The target is a DUF7253 domain-containing protein. Its site combines a strand open to backbone pairing, a neighboring helical stretch, and a patch of further strand and loop residues.

Target sequence: MSRFYGAIGFARQEQTAPGVYSDTIVEKDYRGELIQNMVRWDSKDSVNDDMRISNTLSIIADPYSQNHISEMRYVVWLGKKWKITSVTVERPRLKLELGGLYQ

Starting minibinder, 90 residues: GPKWRVLRAWRVTVIKPDGSEEVIGEIILIQKQRPGAKKLYQIRDKNGKLLEILTEEENNRAVLILVDEAEVPAPIFKMTAIDPKSVKLN

At the start, binder F77, M79 and A81 pair their backbones with target V89, V87 and T85. Binder W10 and Y41 meet target S70, while binder R8, K39 and E56 each lie near a like charge, target R73, R12 and E71 respectively. All structures and outcomes here are computed, not measured, and real binding may differ. Each mutant is made from and compared with the template, the best design so far.

## Mutant 1

The binder is altered by L7->F, I15->H, I76->V and K78->R, and its predicted grip loosens greatly. In the template, binder L7 rests against target Y21, I15 grazes T88, I76 meets E90, and K78 lies over S86 and T88. The mutant cannot be placed reliably, and no single mutation can be blamed.

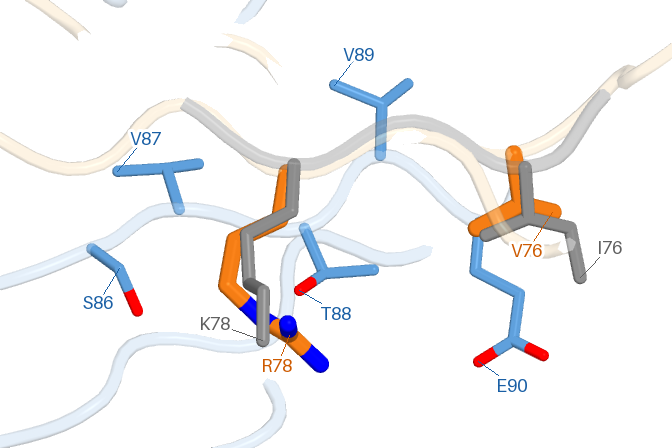
K78->R and I76->V near target S86 through E90, with old side chains gray, new ones orange and target residues blue. In every panel, a dashed line is a polar contact in that particular model; the description keeps to bonds found in a majority of the models.

## Mutant 2

For Y41->N, the computed verdict is strongly detrimental. Binder Y41, on the third strand, hydrogen bonds to target S70. Asparagine is probably too short to replace it, although the mutant yields no dependable complex to inspect.

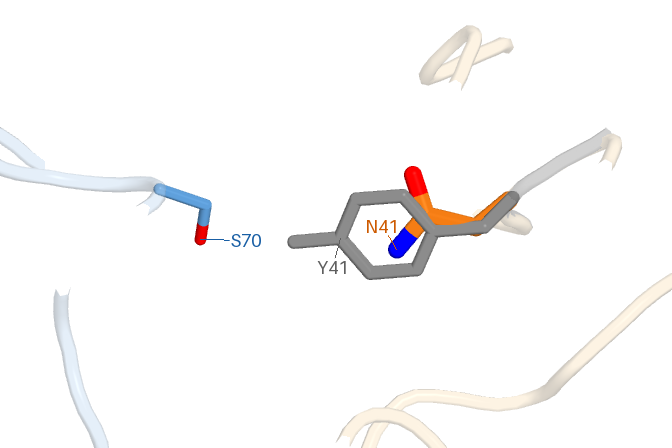
Y41->N beside target S70.

## Mutant 3

Modeling suggests that R8->Y, K39->E, I76->L and F77->A greatly weaken binding. Binder R8 and K39 ordinarily hydrogen bond to the backbones of target S70 and Q13, while binder I76 and F77 lean on target E90 and V89. Lost packing may contribute, but the new arrangement is uncertain. The starting design remains the template.

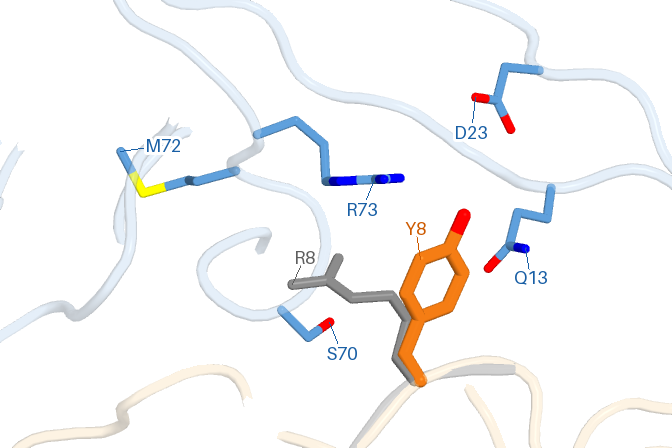
R8->Y near target S70, M72 and R73.

## Mutant 4

Evaluated together, R8->M, R34->K, K39->S and E56->Q help predicted binding. On the binder's first strand, M8 gives up the hydrogen bond to target S70 but still lies against target R73, now without a like charge. Binder loop residue S39 removes a positive charge near target R12 and hydrogen bonds to target Q13.

On the binder's helix, Q56 trades a salt bridge with target R12 for packing, bonds to the target Q13 backbone, and removes a negative charge near target E71. Binder K34 loses its position's backbone bond to target Q15, while binder A37 and N59 gain bonds to target Q13 and E71. Reduced repulsion is a plausible explanation, though no mutation is isolated. This mutant becomes the template.

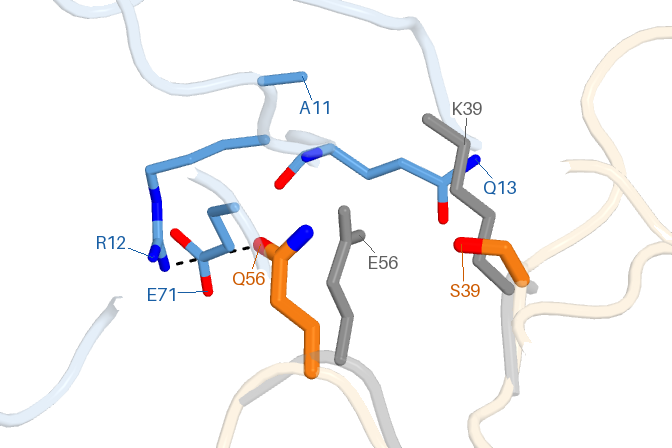
E56->Q and K39->S near target R12, Q13 and E71.

## Mutant 5

The binder's helix is altered by L64->R, and the predicted grip tightens. Neither leucine nor arginine makes a lasting contact with the target, so the contacts do not explain the gain. The mutation joins the template.

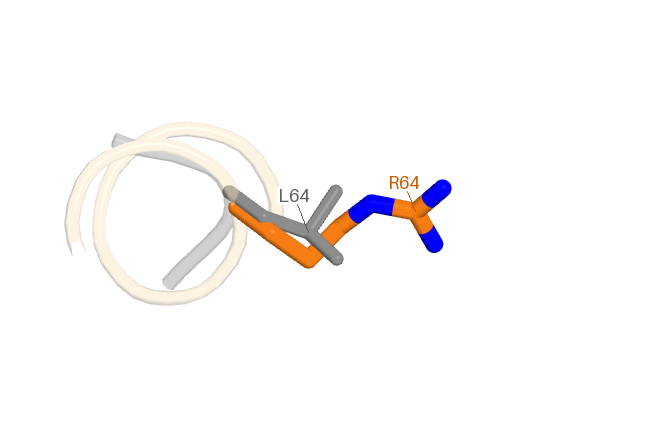
L64->R, with no target residue close enough to be drawn.

## Mutant 6

The verdict on G36->Y, Y41->T, N59->Q and I76->F is a large predicted loss. In the template, binder G36 pairs backbones with target Y21, and binder N59 bonds to target S70 and E71, which binder Y41 now only brushes. Changing side-chain lengths may upset this polar fit, or phenylalanine may crowd target E90, but no trustworthy pose is available to check.

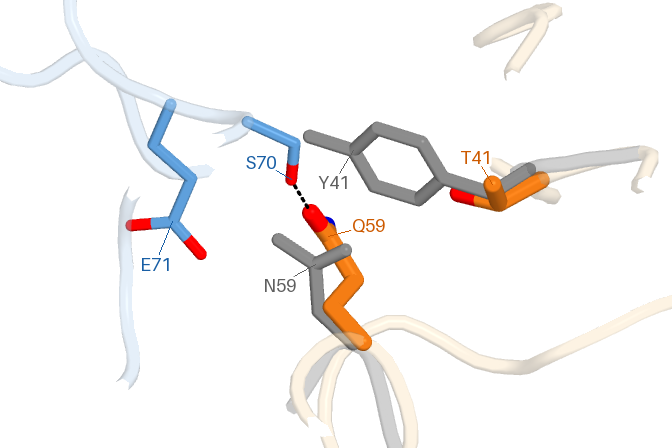
N59->Q and Y41->T beside target S70 and E71.

## Mutant 7

Modeling indicates that N59->I, I76->Y, K78->N and M79->S loosen binding sharply, leaving the binder's placement unresolved. Isoleucine cannot make side-chain hydrogen bonds to target S70 and E71, and serine offers target I69 little nonpolar surface. Either could matter, as could the changes facing target T88 and E90.

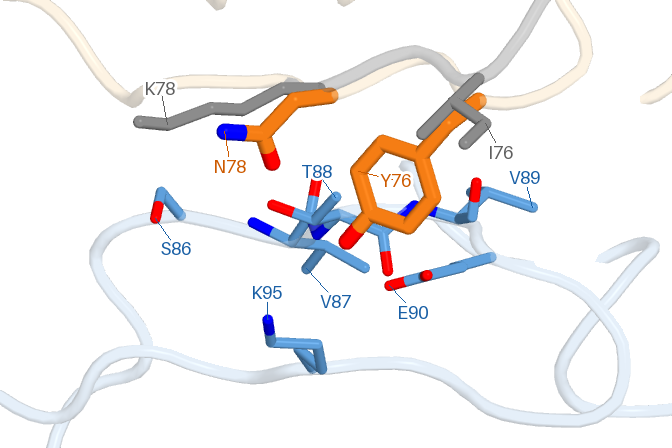
I76->Y and K78->N near target S86, T88 and E90.

## Mutant 8

L29->R, G36->P, F77->Y and M79->A together neither help nor hurt predicted binding. Binder R29, on the second strand, gains a salt bridge with target D23 but brings a like charge near target R73, which leucine only skimmed. Binder P36 keeps the backbone bond to target Y21 and adds packing against target V20.

Binder Y77 and A79 lose contact with target I69 yet stay paired with the target strand. Backbone bonds can survive a change of side chain, which may explain the tolerance, though gains and losses could also cancel. The template is kept.

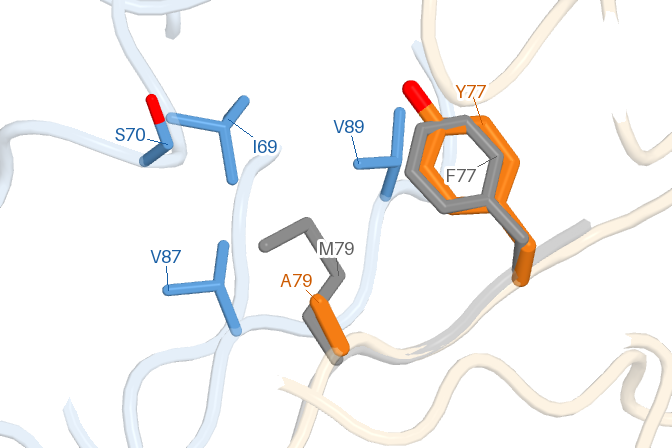
M79->A and F77->Y near target I69, S70, V87 and V89.

## Mutant 9

The binder is altered by K78->R alone, and its predicted grip stays about as it was. On the pairing strand, lysine lightly touches target S86, V87 and T88, whereas arginine hydrogen bonds to T88. An added bond need not bring a gain, and the mutation is not adopted.

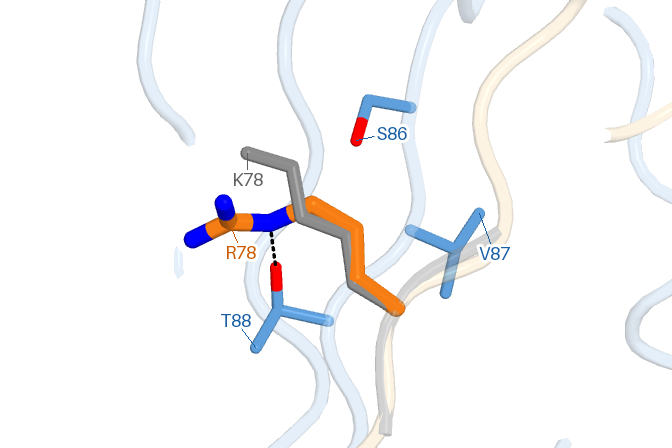
K78->R beside target S86, V87 and T88.

## Mutant 10

For M8->E, S39->K, Q56->L and K78->R, the computed verdict is detrimental. Binder E8 loses most of methionine's contact with target R73, despite the complementary charge. Binder L56 lies against target R12 and Q13 but lacks glutamine's hydrogen bond, and binder N59 lets go of target E71. These losses may outweigh the new salt bridge from binder K39 to target D23 and the bond from binder R78 to target T88.

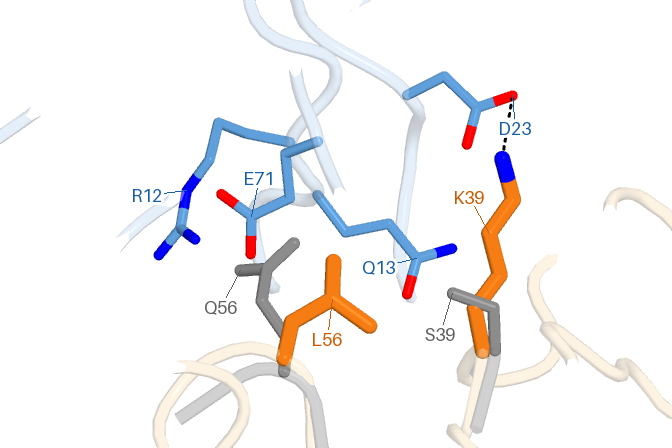
Q56->L and S39->K near target R12, Q13, D23 and E71.

## Mutant 11

The modeled complex suggests that F77->M leaves binding essentially unchanged. Methionine loses contact with target I69 but preserves the backbone bond and packing with target V89. An aromatic ring therefore seems dispensable here. The template retains phenylalanine.

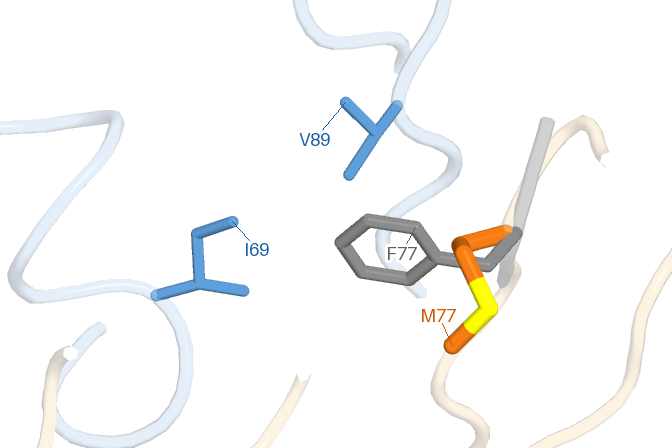
F77->M beside target I69 and V89.

## Mutant 12

Evaluated alone, K78->L hurts predicted binding severely, and no reliable complex emerges. Lysine's slight contact with target S86 through T88 does not explain so large an effect. Since arginine is tolerated, the position may need a long, positively charged side chain.

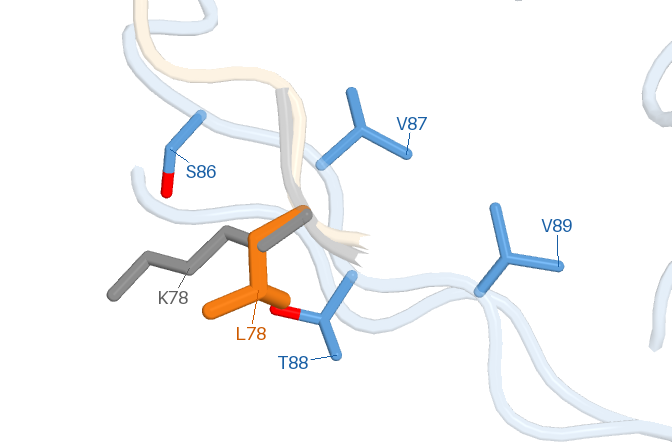
K78->L near target S86 through V89.

## Mutant 13

With P17->K, S39->K, Q42->A and Q56->F, the binder's predicted grip is about the same. Binder positions 17 and 42 have no persistent target contact before or after. Binder K39 again bridges to target D23, and binder F56 exchanges a hydrogen bond for packing across target R12, Q13 and E71. The broad ring may compensate for the lost bond. The template is unchanged.

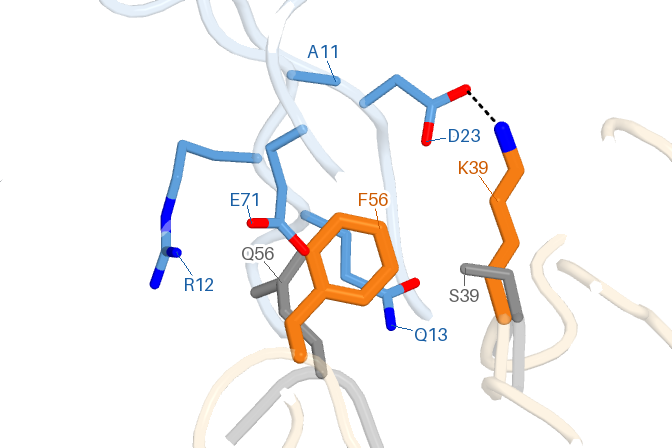
Q56->F and S39->K near target R12, Q13, D23 and E71.

## Mutant 14

The computed verdict on N60->Q is inconsequential. Both amides reach from the binder's helix to rest on target N67, so the extra length appears to add nothing. The template keeps asparagine.

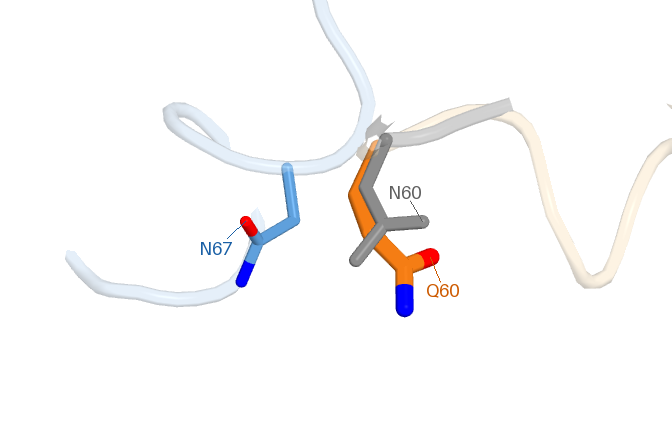
N60->Q beside target N67.

## Mutant 15

Modeling suggests that W10->D, K38->V, N60->S and A81->Y loosen binding greatly. The original binder residues sit against target S70, Y21, N67 and T85 respectively. Losing tryptophan's broad surface or forcing tyrosine into alanine's space could be costly, but without a credible pose the cause stays open.

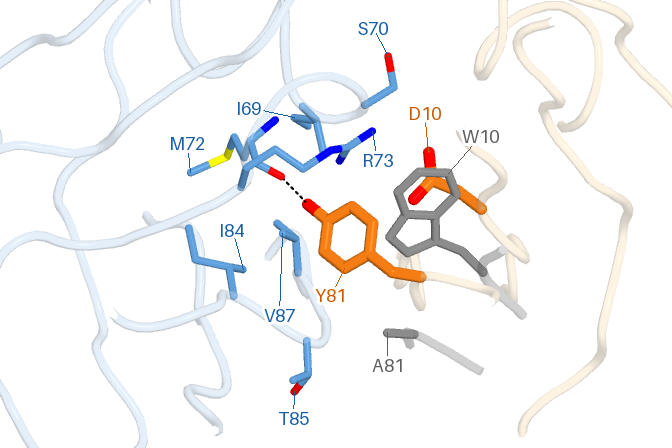
A81->Y and W10->D near target S70, R73 and T85.

## Mutant 16

Binding is evaluated for G36->L, A37->M, K38->I and T80->S, which are predicted to hurt it greatly. The template's loop at 36 to 38 holds target Y21 and Q13, largely through its backbone, and binder T80 touches target S86. Bulky hydrophobic residues may distort that loop, although the mutant's position is too uncertain to tell.

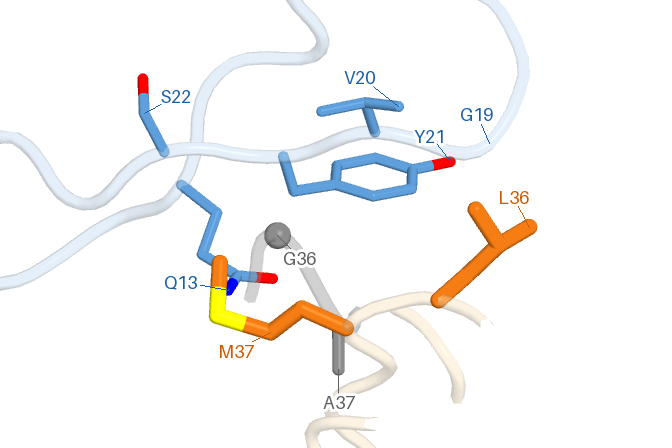
G36->L and A37->M near target Q13, V20 and Y21.

## The resulting design

The best design is mutant 5, carrying R8->M, R34->K, K39->S, E56->Q and L64->R. It is predicted to bind far better than the start, with a confidently modeled interface.

Final sequence: GPKWRVLMAWRVTVIKPDGSEEVIGEIILIQKQKPGAKSLYQIRDKNGKLLEILTQEENNRAVRILVDEAEVPAPIFKMTAIDPKSVKLN

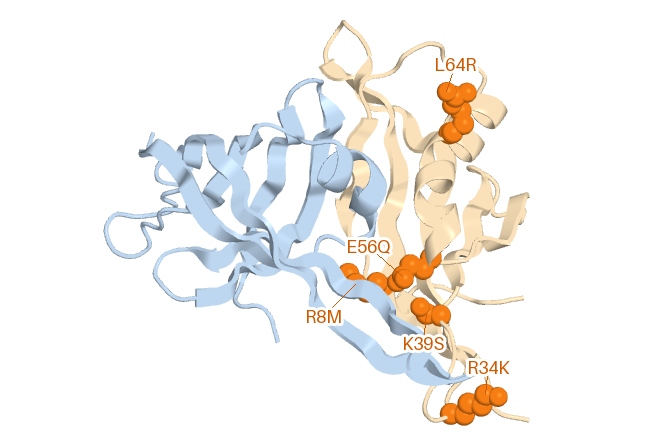
The final complex, with the target pale blue, the binder pale orange and side chains that differ from the start as orange spheres.

## What this target wants

The predictions favor a binder whose positions 77, 79 and 81 pair backbones with target V89, V87 and T85, and whose loop at 36 to 39 holds target Y21 and Q13. Binder position 77 accepts phenylalanine or methionine, 78 lysine or arginine, and 60 either amide.

Near target R73, R12 and E71, the favored combination is uncharged: methionine at binder position 8, serine at 39 and glutamine at 56, although a mutant with K39 and F56 does about as well. Around target S70, the best design keeps aromatic W10 and Y41 and hydrogen-bonding N59.

The clearest things to avoid are asparagine at binder position 41 and leucine at 78. Acidic residues at 8 or 10, a bulky hydrophobic loop at 36 to 38 and a large residue at 81 are also suspect, though each is seen only alongside other mutations.